The target is tRNA 2-thiouridine synthesizing protein A from Rhodospirillaceae.

Target sequence: MTATDPPNADRTADRVLDARDLRCPLPVLRARKVLVGMEAGAVLEVCANDPASVEDFRRFCEQGAADLVAQHAEGDGLYRHWLRRRPA

Starting nanobody (VHH), numbered sequentially along the chain: QVQLQESGGGLVQAGGSLRLSCAASAAGFTLLYLGWYRQAPGKERAAAAAAYFGGGAYAADSVKGRFTISRDNAKNTVYLQMNSLKPEDTAVYYCAAVVDTDDPELYWGQGTQVTVSS

In silico complex, binder last:
């Protein structure tokens, strides 16, 4: 199973953020605020329809803000991102 | 109150360079993001390059390798170095900011014109 793998655990989220209709950089910045309030190891799912969100969330996680668990482009302009809150 | 001051726009020949700067004044707020957007005639405003104050930077595919963003976190300032300019880079360039609030929003500068002649 790879980054395109839809593992059931990776699709299970402790919280969902609806960031549809938000333009870059707002989906990432809203997700950052939600993650701060979550338990370490918990998973946030973000729903976005800005295609820039794919690269934005990848870069966000590369900075160490969260672990990027998965990303899916659903095919009708919907993008879903799963982020894991890091312990520290 | 968030205030943004752009500078550095102007007229330049194709192949030339310009450096834009944007200084943000955000008394009472923590900056999260400071970036550059551009709007060419007849087009919608689109992101060109940006810096996150927690780290990291972004550049649109159309300008990668030609535009370089840098930041001075102590001065709440970002710089956009634009090299190898093309006539299609002609646009009004807007600085934009997001501050750390309960409901983050984009704040916009007044814009600076960049014109690239052939």
């Amino acid at each position: 199973m790879t980054a395109t793998d839809p593992p059931n655990a990776d699709r299970t989220a402790d919280r969902v953020l609806d960031a549809r209709d938000l333009r870059c950089p707002l989906p990432v910045l809203r997700a950052r605020k939600v993650l701060v309030g979550m338990e370490a190891g918990a998973v946030l799912e973000v729903c976005a329809n800005d295609p820039a969100s794919v690269e934005d969330f990848r870069r966000f996680c590369e900075q160490g803000a969260a672990d990027l668990v998965a990303q899916h482009a659903e095919g009708d302009g919907l993008y879903r991102h799963w982020l894991r809150r890091r312990p520290a | 109150q968030v205030q943004l001051q752009e500078s550095g726009g102007g007229l330049v020949q194709a192949g030339g360079s310009l450096r834009l700067s944007c200084a943000a004044s955000a008394a009472g707020f923590t900056l999260l993001y400071l970036g550059w957007y551009r709007q060419a005639p007849g087009k919608e405003r689109a992101a060109a390059a940006a810096a996150y104050f927690g780290g990291g930077a972004y550049a649109a595919d159309s300008v990668k390798g030609r535009f370089t963003i840098s930041r001075d976190n102590a001065k709440n300032t970002v710089y956009l170095q634009m090299n190898s300019l093309k006539p299609e880079d002609t646009a009004v360039y807007y600085c934009a900011a997001v501050v750390d609030t309960d409901d983050p929003e984009l704040y916009w500068g007044q814009g600076t014109q960049v014109t690239v002649s052939s």

The structures and outcomes here are all computed, not measured in an assay.

The first candidate is Y58I, in the nanobody's CDR2. The starting design has no reliable docked position, so Y58 has no contacts to assign. Predicted affinity for the Y58I variant stays about the same. The complex remains uncertain, which tells us little about the side chain this position needs. The starting sequence stays the working design.

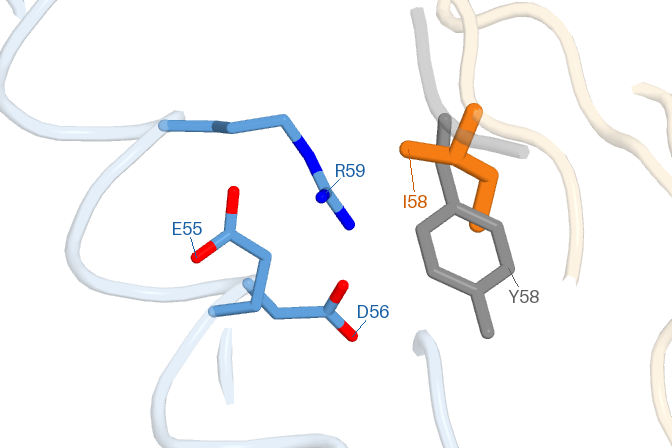
Y58I near target E55, D56 and R59, with the old side chain in gray, the new one in orange and target residues in blue. Here and below, any dashes link polar atoms that lie close in one sampled model; only those that persist from model to model count as bonds in the text.

Next is D100Y in CDR3, where the aspartate likewise has no known partner. On this prediction, D100Y would make binding weaker, so it is dropped. A small acid becomes a bulky aromatic, but without a trustworthy pose, contacts cannot explain the loss.

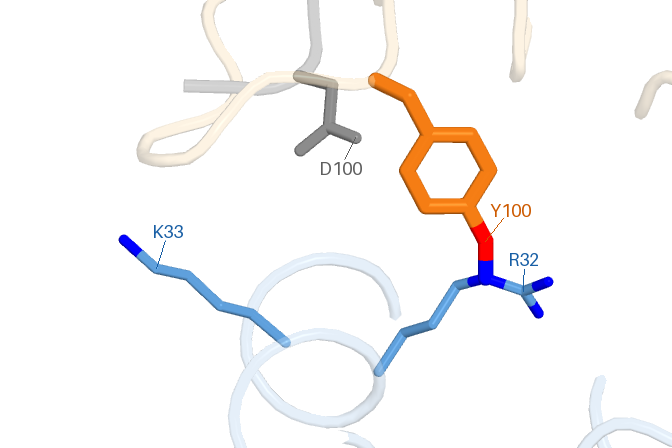
D100Y with target R32 and K33.

L32Q replaces a CDR1 leucine that also lacks assignable contacts. The substitution is predicted to make the nanobody bind no differently, or nearly so. Q32 does rest against target L29, but that apparently adds little, and leucine stays.

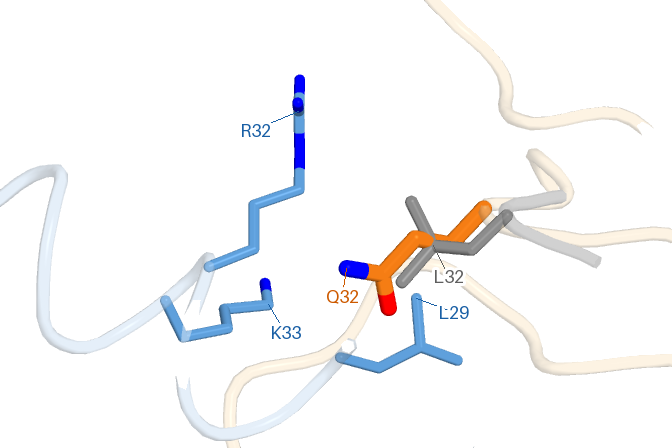
L32Q with target L29, R32 and K33.

T101D changes a CDR3 threonine with no established contact. Predicted affinity is roughly unchanged. D101 only grazes target K33, so although the charges are complementary, no salt bridge forms. It is not carried forward.

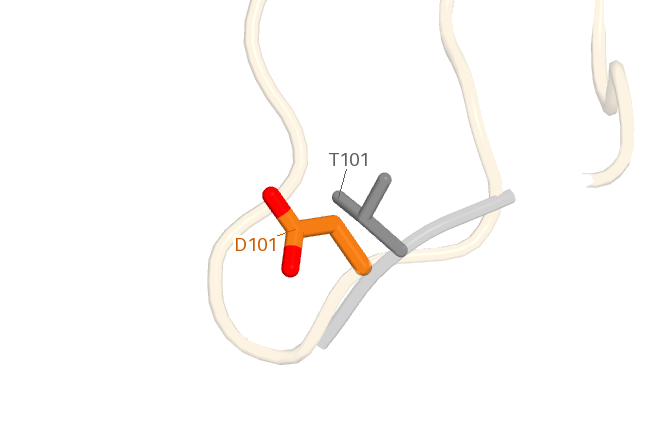
T101D, with no target residue close enough to draw.

Y33E swaps a CDR1 tyrosine, its partners still undefined, for an acid. The model suggests this would weaken binding. Neither version docks convincingly, so a lost aromatic surface or an unwelcome charge is only a guess at the cause. Y33 stays.

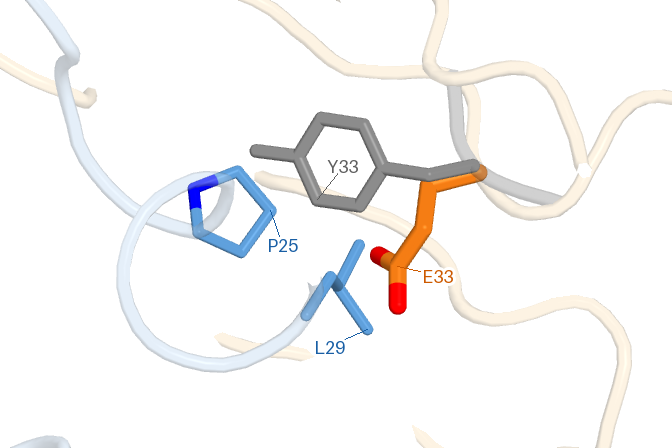
Y33E near target P25 and L29, with the old binder laid onto the new pose.

G56P alters a CDR2 glycine with no dependable contacts. The nanobody is predicted to bind far better with it. A defined pose appears, with P56 against target F60 and Q63. Proline restricts the backbone where glycine leaves it flexible, and its ring offers a compact nonpolar surface to a phenylalanine, so both effects may contribute. This becomes the working design.

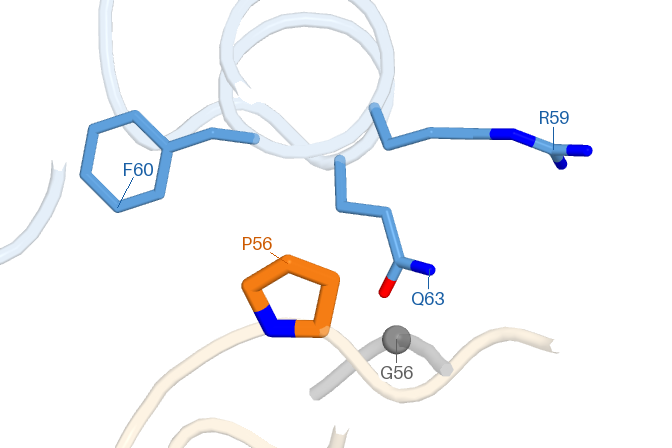
G56P with target R59, F60 and Q63.

The next candidate combines A57P in CDR2 with P104E in CDR3. A57 brushes target Q63, and P104 lightly touches target L26 and R30. Predicted affinity drops sharply. E104 forms salt bridges with target R30 and K33 and lies against K33, while P57 makes no consistent contact. Elsewhere, binder P56 loses target F60, binder D103 loses its salt bridge to R30, and binder W108 leaves target R23. The new ion pairs seem not to repay that disruption, though neither substitution can be blamed alone. Both are discarded.

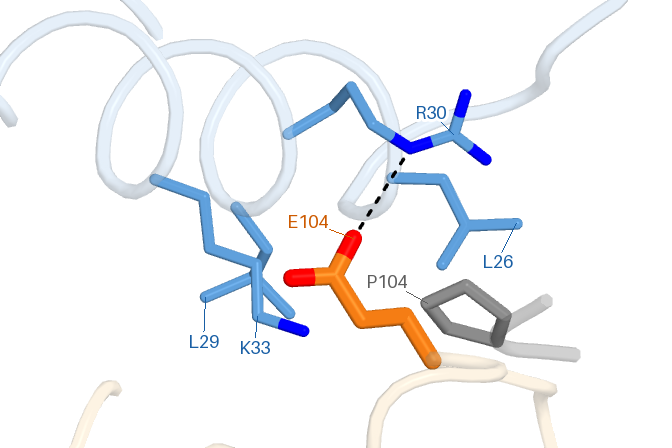
P104E with target L26, L29, R30 and K33.

D103S and L106M come together in CDR3. D103 has a salt bridge to target R30, and L106 sits against target R23 and P25. On this prediction, the pair would make binding much weaker. S103 hardly reaches R30, and M106 keeps only P25. Binder D100 gains a salt bridge to target K33, and the P104 backbone gains a hydrogen bond to R30. In CDR2, however, Y52 loses its contact with target V28 and its hydrogen bond to target D56, and F53 loses its backbone hydrogen bond to target R32. The binder may be shifting toward CDR3 at CDR2's expense. The two effects cannot be separated, and neither substitution is kept.

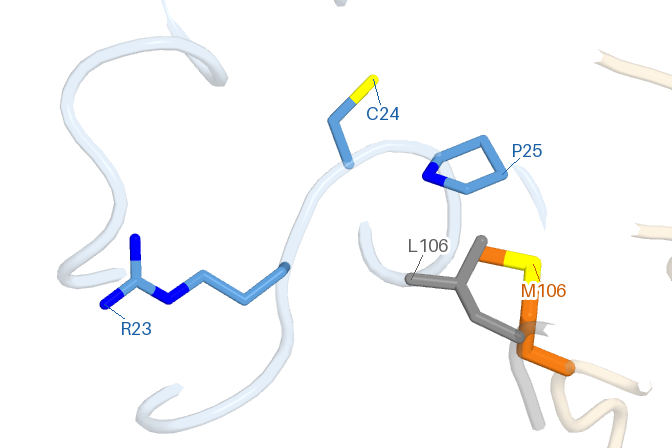
L106M with target R23, C24 and P25.

Another CDR3 candidate pairs T101S with L106I. T101 just reaches target K33, while L106 lies against target R23 and P25. The pair is predicted to make the nanobody bind better. S101 still only skims K33, and I106 now meets P25 and L26. Binder Y33 gains target L29, Y52 gains target F60, and A57 gains a backbone hydrogen bond to target Q63, although W108 loses R23. Closer seating on the target's nonpolar residues is a plausible reason, but neither substitution is tested alone. Both enter the working design.

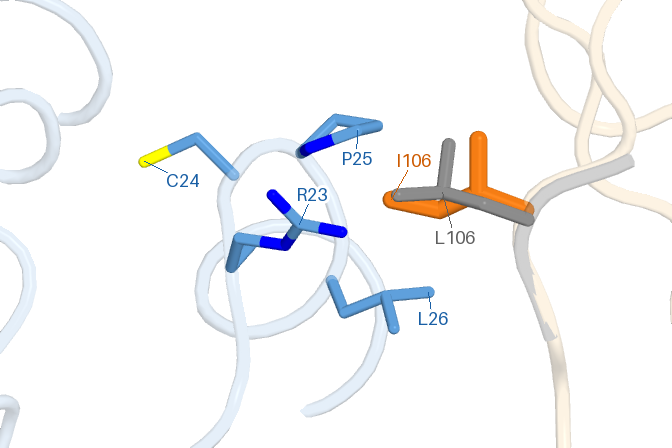
L106I with target R23, C24, P25 and L26.

E105S changes a CDR3 glutamate that has no persistent contact with the target. Predicted affinity goes up. S105 has no such contact either, and the binder actually loses Y52's hydrogen bond to target D56 and the contacts of P56 and A57 with target Q63. The contacts therefore don't explain the gain. One possibility is less charge repulsion within a loop that already carries D100, D102 and D103. S105 joins the working design.

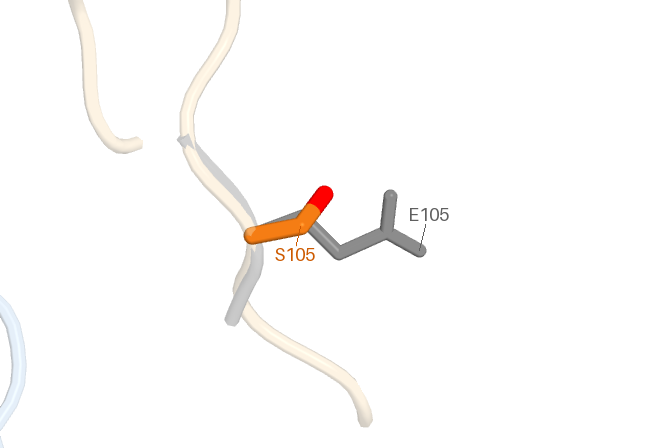
E105S, with no target residue near enough to show.

Y33D replaces a binder tyrosine that now rests on target P25 and L29. The calculation has this making binding far weaker. The variant no longer docks reliably. Aspartate is short and costly to strip of water, so it is probably a poor cover for two nonpolar side chains, which would also fit the earlier glutamate result. Y33 is retained.

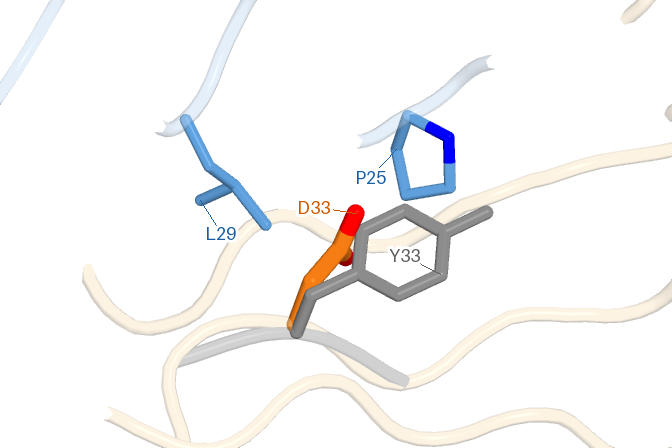
Y33D near target P25 and L29, with the variant laid onto the earlier design's pose.

P56M replaces the CDR2 proline that sits against target F60. The nanobody is expected to bind much worse with it. Its placement becomes uncertain, as it was with glycine here. Methionine is nonpolar too, so hydrophobicity alone seems insufficient, and proline's compact shape or backbone constraint is probably what matters. P56 stays.

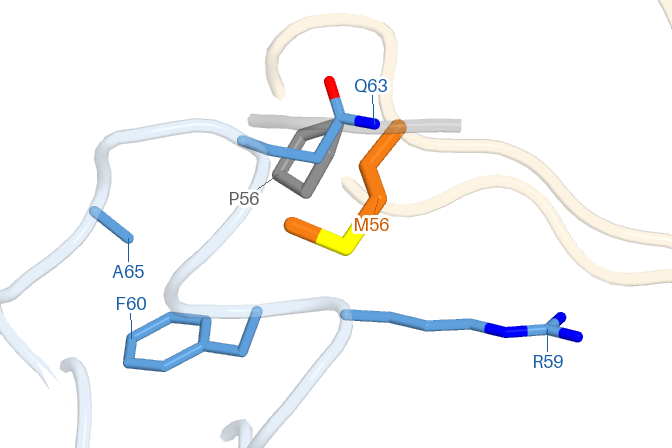
P56M with target R59, F60, Q63 and A65.

Y52F and F53T change neighboring CDR2 residues. Y52 contacts target P25, V28, L29 and F60, while F53 makes a backbone hydrogen bond to target R32. Predicted affinity falls steeply, and no dependable pose remains. Position 52 loses only a hydroxyl, whereas 53 trades an aromatic ring for a small branched side chain that could reshape the loop. Either or both could be responsible, and the pair is dropped.

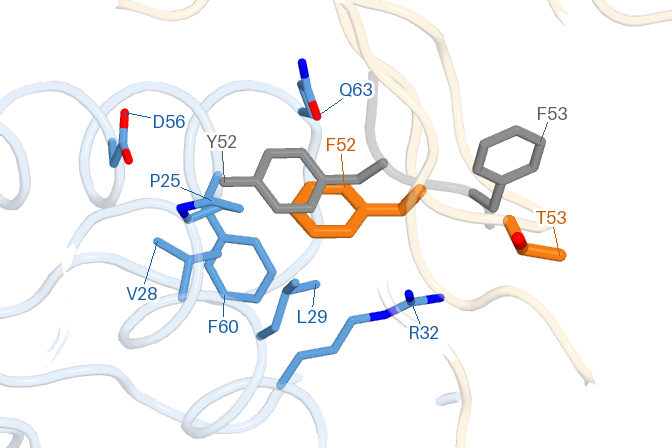
Y52F and F53T with target P25, V28, L29, R32, D56, F60 and Q63.

F53Y alters that same phenylalanine, whose link to target R32 is a backbone hydrogen bond. On this prediction, binding would be little different. Y53 keeps the bond, while binder P56 regains target Q63 and Y52 loses target P25. The added hydroxyl finds no partner, which probably explains why it matters so little. The working design keeps F53.

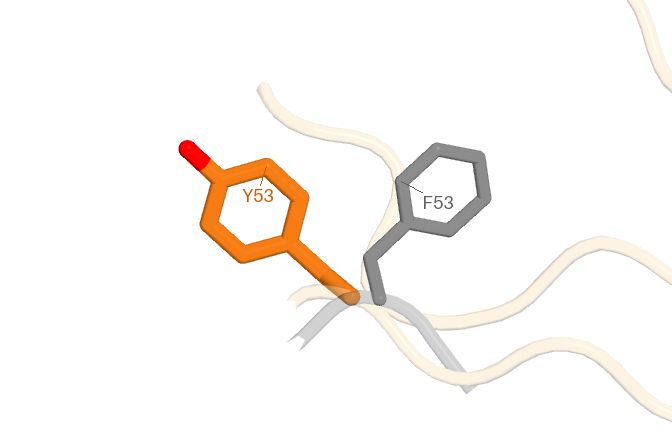
F53Y, with no target residue within drawing range.

Y58H replaces a CDR2 tyrosine that now lies against target R59. The substitution is predicted to make the nanobody bind worse. H58 still touches R59, and binder P56 and A57 recover their contacts with target Q63, so the contacts alone don't account for the decline. Tyrosine's larger, electron-rich ring may be the better partner for arginine. The earlier neutral isoleucine result came without a settled pose and hardly tests that idea. Y58 stays.

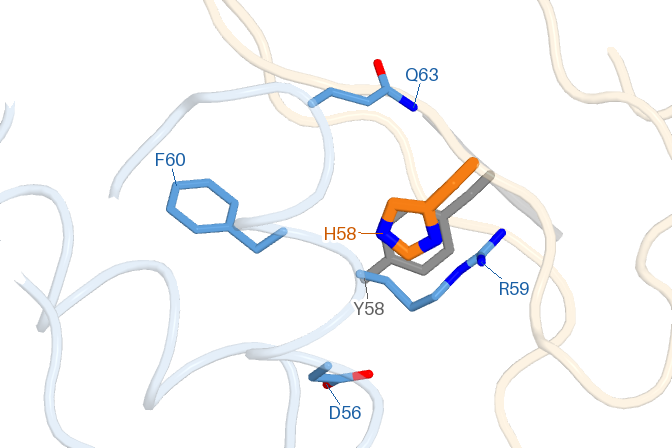
Y58H with target D56, R59, F60 and Q63.

Y33I changes the CDR1 tyrosine covering target P25 and L29. Predicted affinity goes down a long way, and the docking becomes unreliable. Isoleucine is uncharged and hydrophobic, so charge cannot explain every loss at this position. The reach and flat face of tyrosine, which glutamate, aspartate and isoleucine all lack, are the likelier requirement. The substitution is not kept.

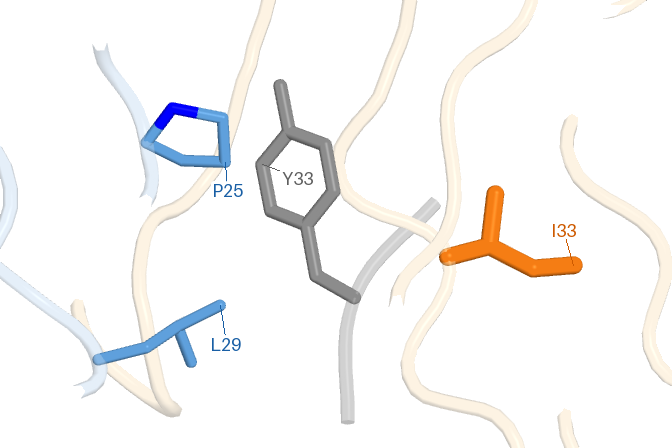
Y33I near target P25 and L29, with the variant laid onto the earlier design's pose.

The best design overall carries G56P, T101S, E105S and L106I. It has a confidently modelled interface and is predicted to bind far better than the start.

Final sequence: QVQLQESGGGLVQAGGSLRLSCAASAAGFTLLYLGWYRQAPGKERAAAAAAYFGGPAYAADSVKGRFTISRDNAKNTVYLQMNSLKPEDTAVYYCAAVVDSDDPSIYWGQGTQVTVSS

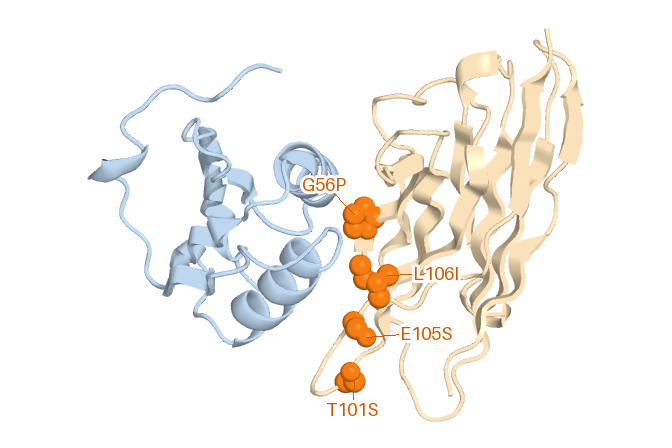
The final complex, with the target in pale blue, the binder in pale orange and side chains that differ from the start as orange spheres.

The predictions favor a binder that covers the target's nonpolar patch of P25, L26, V28, L29 and F60 with well-fitted side chains. They favor tyrosine at binder position 33, over P25 and L29, and proline at 56, against F60. Binder Y52 spans much of the patch and looks worth preserving, though it is only ever changed alongside F53. From CDR3, the aliphatic V98 covers L26 and L29, I106 covers P25 and L26, and P104 rests against target R30.

Around that patch, the models prefer tyrosine to histidine at 58, beside target R59, and accept either phenylalanine or tyrosine at 53, with its backbone bond to target R32. Binder Y37 hydrogen-bonds to the backbone of target C24, and binder A59 makes a backbone hydrogen bond to R59. Binder D61 forms salt bridges with target R58 and R59 and a backbone hydrogen bond with target E55. D61 also sits near E55's like charge, as binder K64 does near R59's, but none of these framework positions, nor A59, is tested.

The predictions argue against acidic or aliphatic replacements at 33, flexible residues at 56, and glutamate rather than serine at 105. They also discourage chasing salt bridges to target R30 and K33 at the cost of CDR2's contacts, since both candidates that make that trade are predicted to bind far worse.